Tuning a minibinder against a FadR family regulator

The target is a FadR family transcriptional regulator from Burkholderiales, possibly just one domain of the protein. Its site combines a helical surface, bearing hydrophobic and charged side chains, with neighboring loops.

Target sequence: MANAPQFRVTPLNASATMPERVTQALLELIRSGEYPAKSRLPSEAQMAERFGVSRTVIREAVSRLKSEGLVESRQGSGVFVREVSLDTPFRIDPMVVESVQAVLQVAELRRSLEAEIAALAAERCTKKQIAEIRAALKAIDADVAAGKDGVDADMEFHRSIARATGNPHFVALWDFVGQFLKGAMAITRSLEAQQEATRRQVIDEHKAIYEAIASKDPEAARTAARQHMEMASQRIQTMEPKTNGGSKPRRRTSKPRQT

Starting minibinder, 91 residues: SELEDAKHLLELAKVDYNLHVYMLEIQQERLKAKKEKAKSGLDLKDIKVMELYILHLKRKVIQDAKEIEQLKKDVVEAAKREAERKKENGQ

Predicted structure:
Amino acid sequence: MANAPQFRVTPLNASATMPERVTQALLELIRSGEYPAKSRLPSEAQMAERFGVSRTVIREAVSRLKSEGLVESRQGSGVFVREVSLDTPFRIDPMVVESVQAVLQVAELRRSLEAEIAALAAERCTKKQIAEIRAALKAIDADVAAGKDGVDADMEFHRSIARATGNPHFVALWDFVGQFLKGAMAITRSLEAQQEATRRQVIDEHKAIYEAIASKDPEAARTAARQHMEMASQRIQTMEPKTNGGSKPRRRTSKPRQT
Amino acid sequence: SELEDAKHLLELAKVDYNLHVYMLEIQQERLKAKKEKAKSGLDLKDIKVMELYILHLKRKVIQDAKEIEQLKKDVVEAAKREAERKKENGQ
């Protein structure tokens, strides 16, 4: 029986082999849209040089991608990213990180999914799961304080809420969908980080979701989660376009200093 | 061994760094091409989205570089501990 693709968004694993790590690196390029459907991958030699690994490691990584149906060889022409098929229920075309419309469509998907997950979590969570959600919430702030982007920690916060539903299919769905949504989340978080007031709004939005779940209030949790995604959409919709003279600070900065 | 594990982690971290640098280079080229073809206010908002993603990738590269520097220190410390053990054990 063919292996099911892995759904989970996982941190780097210290026990991972080099072929496993390079497979994940190539998957990230495909799923974040750097290698769109139908595009040709670089040669094995180019990839080996780029990643600083042997050609044997590249061949194994590509073989794993082929077995999962993500790429295909065309004799004499190279290796190509396959177009995602609706006949494969575990795959959705990667979102392209080049479009306001695509980012807003991702936010729309997330709003529907996360609102209902939050409501179920509020209904079903145990005290242990409430503590896990609180810890995941604090981890976002810790990552940002450490100078990290907080994307993976934000994804884990939402995953902990999915776990609190008690339904493993929501966890699996989040893991699958999250791989395709990561670029859009990175975009929204990059925007939100540009101003301290917006960063605080997002912190408060996450806290409102947690508090509603901890209070075991499904309607409040649904509303808080929906509002969080609505605000993320609004921030994207109202962001300032590029000016005539290029990007300049408008005045004394009101956004966090960059390092 | 502790030393071999530390070296392995360092090599894995270099793959991540190289990945994010490569993604950044790809997106910078796409942004350049998009700017050359931009015709409308919708194009300008799309350019902003691309710039936000590039900012994210730059932050990932910085984080990867910090991780690599810490892992290099870990390799040095693991090598020192292994040398001390071999000296004490007559190896």

At the start, the binder's first helix lies along the target's N-terminal region, around Met18, Arg21, Leu29, Glu34 and Phe51. Its second helix reaches other target residues, including Val100, Asp149 and Ile187. Each mutant is built on and compared with the best design so far, called the reference. All structures and effects described here are computed, with outcomes judged at the modelled interface, and none is measured.

Mutant 1. With binder Asp16 changed to Leu and Val49 to Arg, predicted affinity falls far below that of the reference. In the reference, Asp16 forms a salt bridge with target Arg21, and Val49 nestles against target Glu98, Ser99, Val100 and Ile187. The mutant cannot be placed reliably on the target. Leucine cannot pair with a charge, and arginine may fit poorly in valine's space, so either mutation could be responsible.

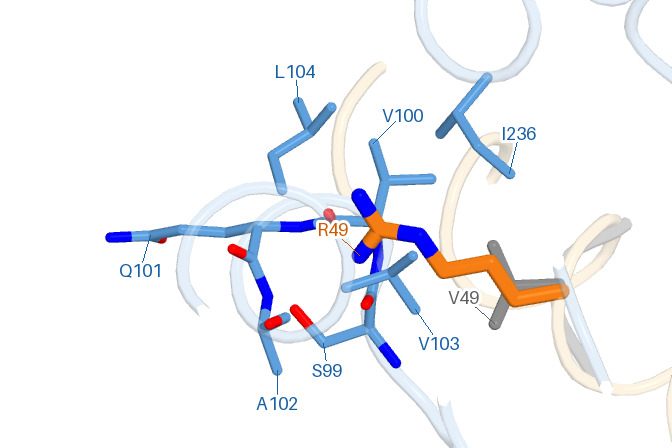
Val49 to Arg, overlaid on the earlier pose near target Ser99, Val100 and Gln101, with the old side chain gray, the new one orange and target residues blue. Only one of the repeated predictions is pictured each time, with dashes for its possible hydrogen bonds; only those that persist from model to model count as bonds in the text.

Mutant 2. Carrying Leu9 to Gly and His56 to Asn, the modelled complex appears about as stable as the reference. Glycine gives up the contact with target Ala14, which binder Leu12 now picks up. On the second helix, Asn56 keeps histidine's hydrogen bond to target Asp149 and its contact with Ala186, plausibly because both side chains can donate a hydrogen bond. The reference is unchanged.

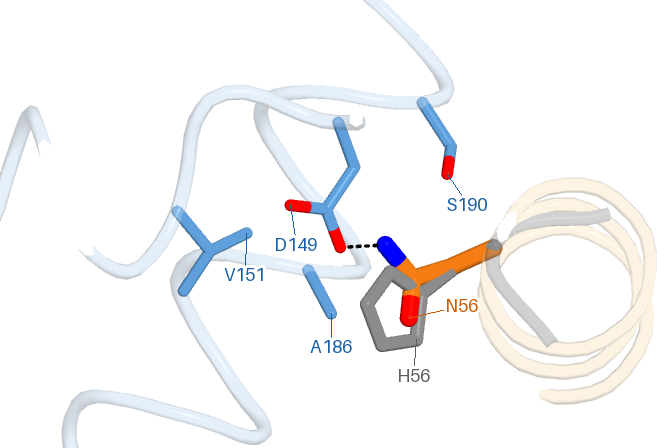
His56 to Asn, with target Asp149, Val151, Ala186 and Ser190.

Mutant 3. The calculations indicate that Leu52 to Tyr with Leu55 to Val is roughly neutral toward complex formation. Tyr52 retains leucine's contacts with target Ile187, Ser190 and Leu191, including a backbone hydrogen bond to Ser190, and extends to Gln194. Position 55 only grazes the target with either side chain. The larger ring seems to be accommodated without benefit, and neither mutation is kept.

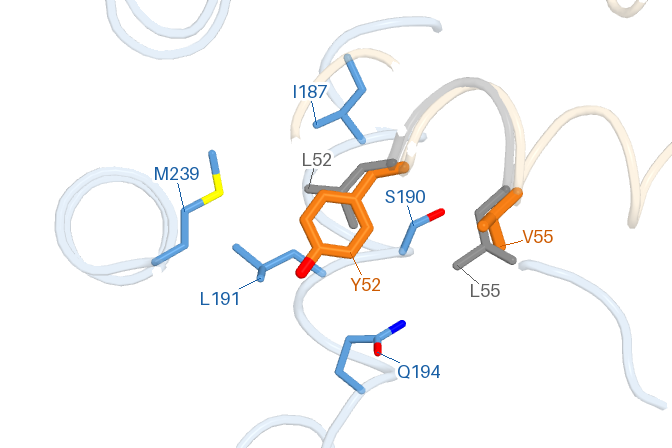
Leu52 to Tyr and Leu55 to Val, near target Ile187, Ser190, Leu191 and Gln194.

Mutant 4. The predicted consequence of Met23 to Tyr with Leu52 to Ser is greatly weakened binding. Met23, on the first helix, had rested against target Glu28, Leu29 and Glu34, while Leu52 covered the patch around target Ile187. No dependable binding mode emerges for the mutant. A rigid ring replaces a flexible chain at one position and hydrophobic surface disappears at the other, and this pair alone cannot separate the effects.

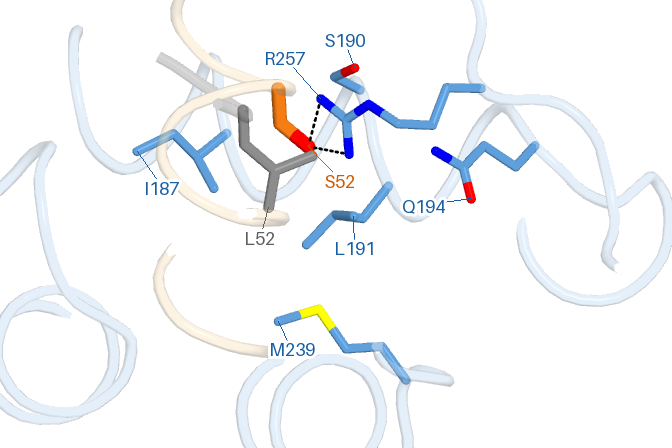
Leu52 to Ser, with target Ile187, Ser190 and Leu191.

Mutant 5. Carrying Asp16 to Met and Leu19 to Ile, the binder is predicted to interact more weakly than the reference does. Its placement is again uncertain. Leu19 normally sits among target Ala25, Glu28, Leu29 and Phe51, where isoleucine's branch near the backbone may fit less well. Methionine, like leucine earlier, removes the charge that pairs with target Arg21. That shared loss suggests Asp16 matters, although it is never mutated alone.

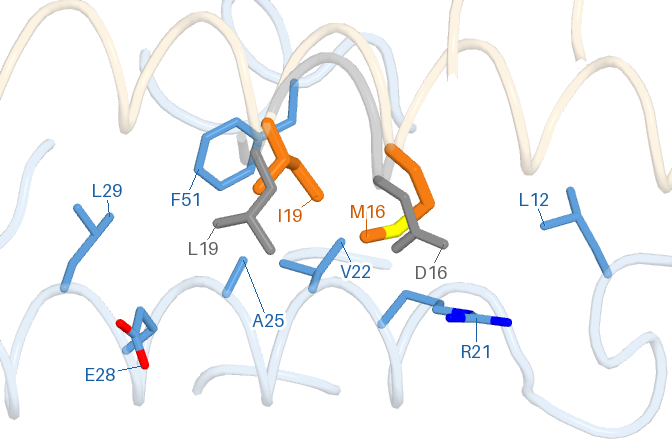
Leu19 to Ile and Asp16 to Met, with target Arg21, Ala25, Leu29 and Phe51.

Mutant 6. For Gln27 to Leu with Lys45 to Val, computed affinity drops sharply. In the reference, Gln27 hydrogen-bonds to target Glu34, and Lys45 to the backbone of target Gln237. Neither hydrophobic replacement can make such a bond with its side chain, which may be why the model finds no convincing arrangement for the complex. The starting design remains the reference.

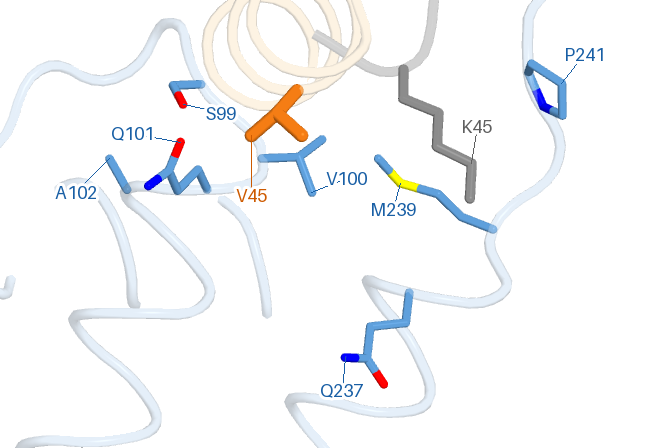
Lys45 to Val, superimposed on the earlier pose near target Val100, Gln237 and Met239.

Mutant 7. With Gln27 to Arg, the predicted complex appears more stable than the reference. Glutamine offered a neutral hydrogen bond to target Glu34. Arginine forms salt bridges with Glu34 and Glu98 and hydrogen-bonds to the backbone of Ser32. Elsewhere, binder Lys45 gains contact with target Pro241, and binder Val49 with target Val97. This single mutation earns the credit, probably because a long, positive side chain suits the acidic surroundings. The mutant becomes the reference.

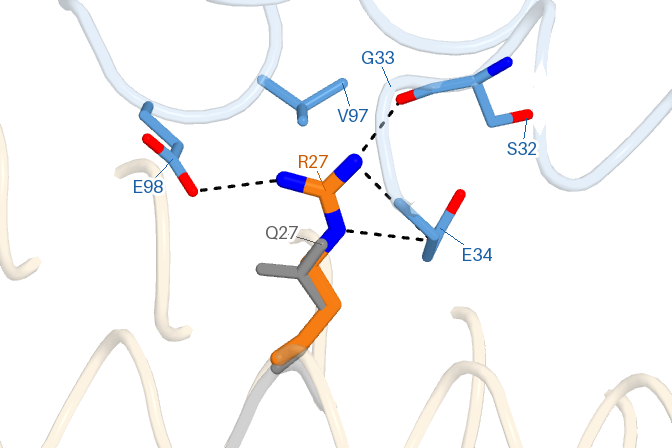
Gln27 to Arg, with target Ser32, Glu34 and Glu98.

Mutant 8. According to the calculations, Tyr22 to Ile with Leu52 to Ser favors complex formation. Ile22 loses tyrosine's contact and hydrogen bond with target Tyr35, keeps Leu29 and Arg50, and adds Phe51. Binder Val15 also reaches Phe51, while binder Leu19 and Met23 lose touch with target Glu28. Ser52 retains only target Leu191. Better hydrophobic packing around Phe51 may explain the gain, though neither mutation is isolated. Serine's acceptability here also points to Tyr23 as the likelier problem in mutant 4. Both mutations join Arg27 in the new reference.

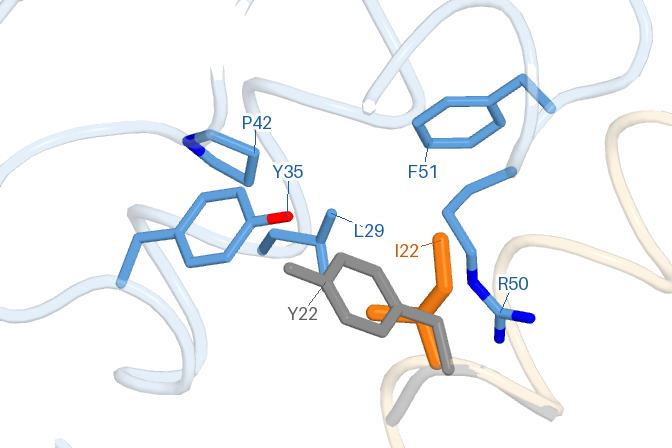
Tyr22 to Ile, with target Leu29, Tyr35, Arg50 and Phe51.

Mutant 9. Changing Glu11 to Leu and Met23 to Gln weakens predicted binding. On the first helix, Leu11 makes fuller contact with target Met18 than glutamate did. Gln23 keeps methionine's contact with target Glu34, adds a hydrogen bond to it and touches Leu29. Binder Leu19 also regains target Glu28, and binder Lys48 bonds to the backbone of target Glu240. These added contacts do not explain the decline, though partly burying a polar amide could carry a cost. The pair is dropped.

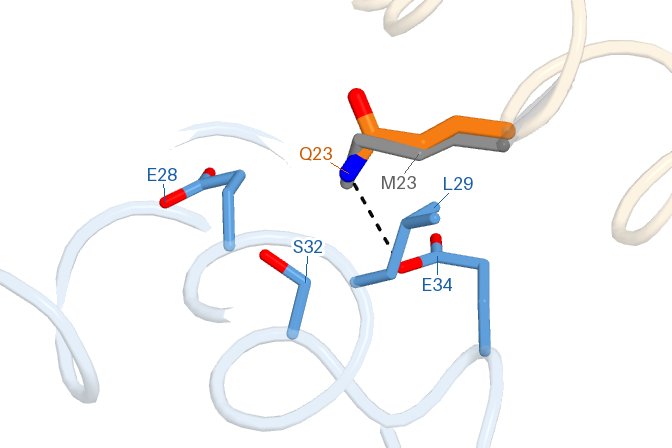
Met23 to Gln, with target Glu28, Leu29, Ser32 and Glu34.

Mutant 10. Carrying Leu9 to Met and Gly41 to Leu, the binder forms a modelled interaction that about matches the reference. Leu9, which touches target Leu12 in the current reference, gives way to a methionine against Ala14. Leu41, on the second helix, reaches target Pro241 where glycine had no lasting contact, and binder His8 gains target Thr17. These contacts seem peripheral, and the reference stands.

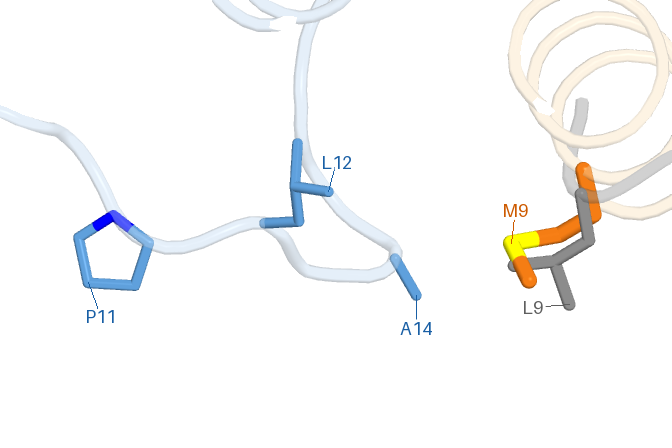
Leu9 to Met, with target Pro11, Leu12 and Ala14.

Mutant 11. For Lys66 to Val with Asp74 to Trp, predicted affinity stays roughly level. Neither second-helix position engages the target consistently, before or after, although binder Gln70 now meets target Phe7. Even a large hydrophobic side chain presumably offers little without a surface to cover. Neither mutation is retained.

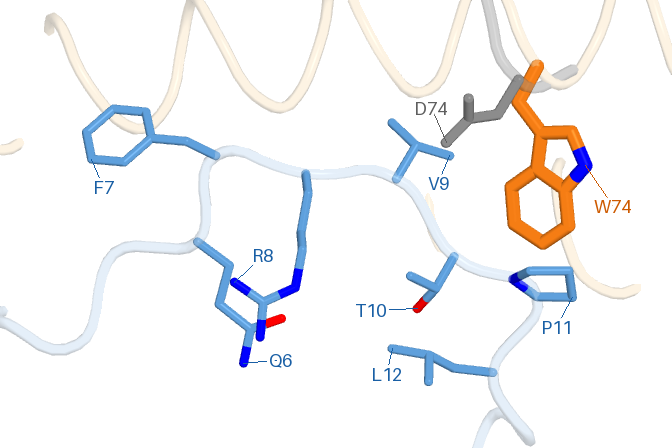
Asp74 to Trp, with the target stretch from Gln6 to Leu12.

Mutant 12. With Glu2 to Met and Gly41 to Phe, the computed complex appears about as stable as the reference. Position 2, at the start of the first helix, stays clear of the target. Phe41 leans on target Pro241, as Leu41 did, again without an evident advantage. The reference stays as it is.

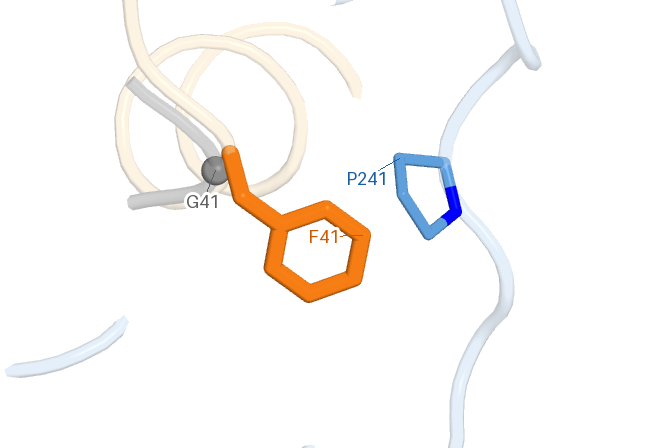
Gly41 to Phe, beside target Pro241.

Mutant 13. The calculations find Gln63 to Arg with Glu67 to Gln essentially neutral toward complex formation. Arg63 trades glutamine's contact with target Lys148 for a salt bridge with Asp149, while position 67 has no persistent partner in either form. A new salt bridge need not help, perhaps because an exposed one competes with water. The pair is not carried forward.

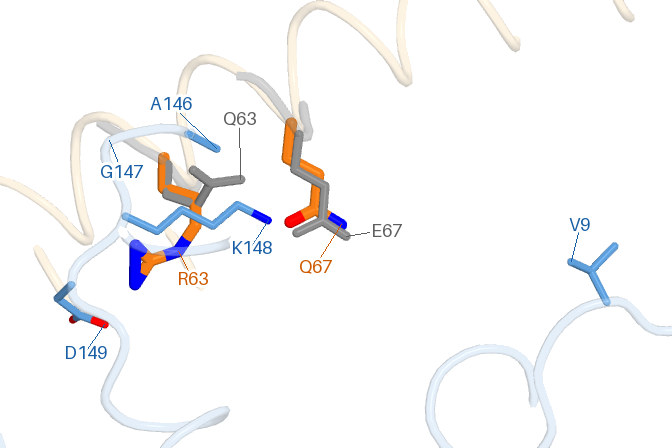
Gln63 to Arg and Glu67 to Gln, near target Gly147, Lys148 and Asp149.

Mutant 14. The expected consequence of Asp46 to Lys with Asp64 to Ser is strengthened binding. Lys46 gives up aspartate's hydrogen bond to the backbone of target Val100 and finds no regular partner. Position 64 stays off the interface, and binder Met50 loses target Glu98. The contacts do not account for the gain. Removing negative charge from the second helix might help, but that is conjecture. Both mutations enter the reference.

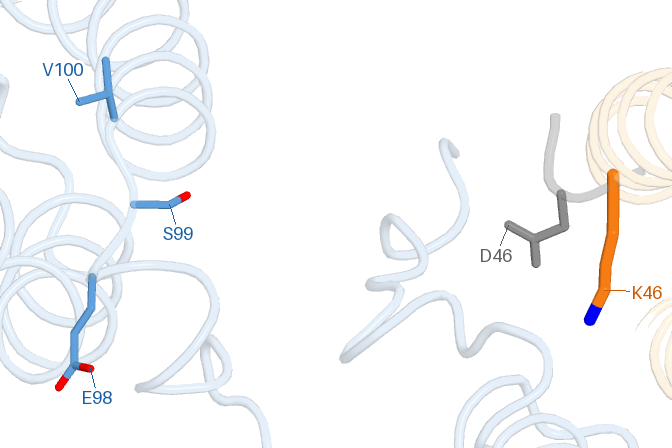
Asp46 to Lys, with target Glu98, Ser99 and Val100.

Mutant 15. Carrying Met23 to Trp and Lys60 to Gln, the binder makes a far weaker predicted interaction than the reference. Where methionine touched only target Glu34, tryptophan spreads over Glu28, Leu29, Ser32 and Glu34 and hydrogen-bonds to Glu34. Binder Arg27 and Ser52 gain some packing, but binder Val15 loses target Phe51. Position 60 has no stable contact in either design, so suspicion falls on the bulky ring, which may shift the first helix. The mutant is set aside.

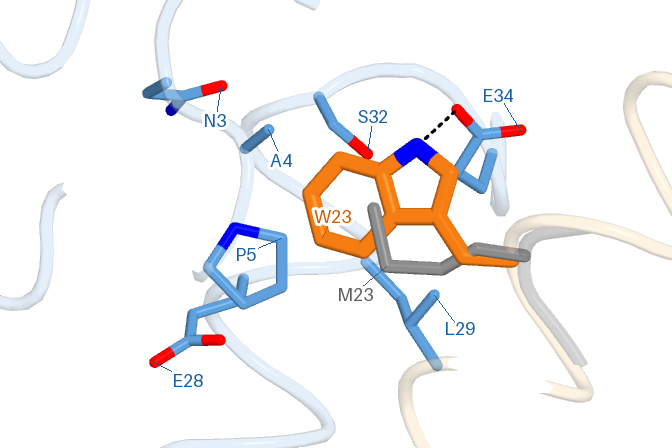
Met23 to Trp, with the old binder overlaid on the new pose near target Glu28, Leu29, Ser32 and Glu34.

Mutant 16. For Arg27 to Val with Arg30 to Leu, predicted affinity falls steeply. In the reference, Arg27 pairs with target Glu34 and bonds to the Ser32 backbone, while Arg30 bonds to the backbone of Gly33 and Glu34. Hydrophobic side chains can supply none of this, and the mutant has no trustworthy docked position. As in mutant 6, the likely lesson is that this loop needs polar partners.

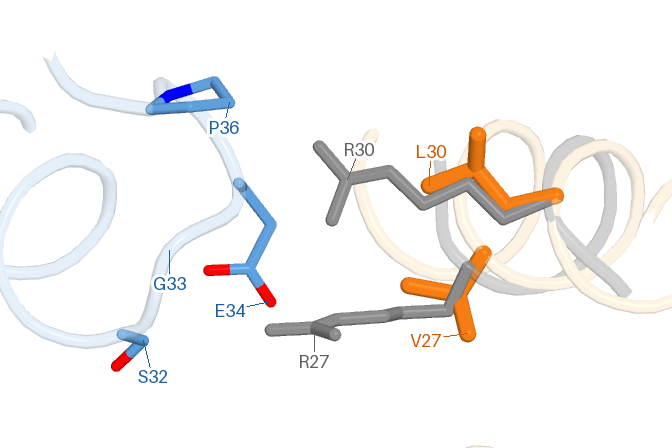
Arg30 to Leu and Arg27 to Val, placed on the earlier pose near target Ser32, Gly33, Glu34 and Pro36.

The best design overall is mutant 14, which carries Tyr22 to Ile, Gln27 to Arg, Asp46 to Lys, Leu52 to Ser and Asp64 to Ser. It is predicted to bind far better than the start, with a confidently modelled interface.

Final sequence: SELEDAKHLLELAKVDYNLHVIMLEIRQERLKAKKEKAKSGLDLKKIKVMESYILHLKRKVIQSAKEIEQLKKDVVEAAKREAERKKENGQ

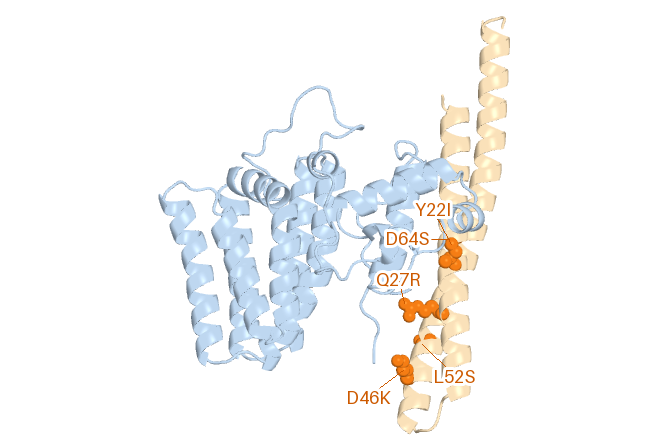
The whole final complex, with the target pale blue, the binder pale orange and side chains that differ from the start as orange spheres.

The predictions favor a binder anchored by its first helix, which supplies all the steady contacts in the final model. Binder Leu12, Val15, Leu19 and Ile22 form a nonpolar stripe over target Met18, Val22, Ala25, Leu29 and Phe51, while binder His8 and Asn18 hydrogen-bond to the backbone of target Ala16 and Phe51, respectively. Complementary charges flank the stripe: binder Asp16 faces target Arg21, and binder Glu25 faces target Arg50. Binder Arg27 and Arg30 hold the target loop from Ser32 to Glu34, with arginine at 27 the best-supported single choice.

The predictions argue against hydrophobic replacements at binder positions 16, 27 and 30, and against exchanging Met23 for an aromatic residue or glutamine, although each warning rests on paired mutations. Position 9 appears tolerant, and extra hydrophobic bulk at second-helix positions 41, 52 and 74 brings no computed benefit. What the models favor is a well-fitted stripe with matched charges beside it, more than extra contacts for their own sake.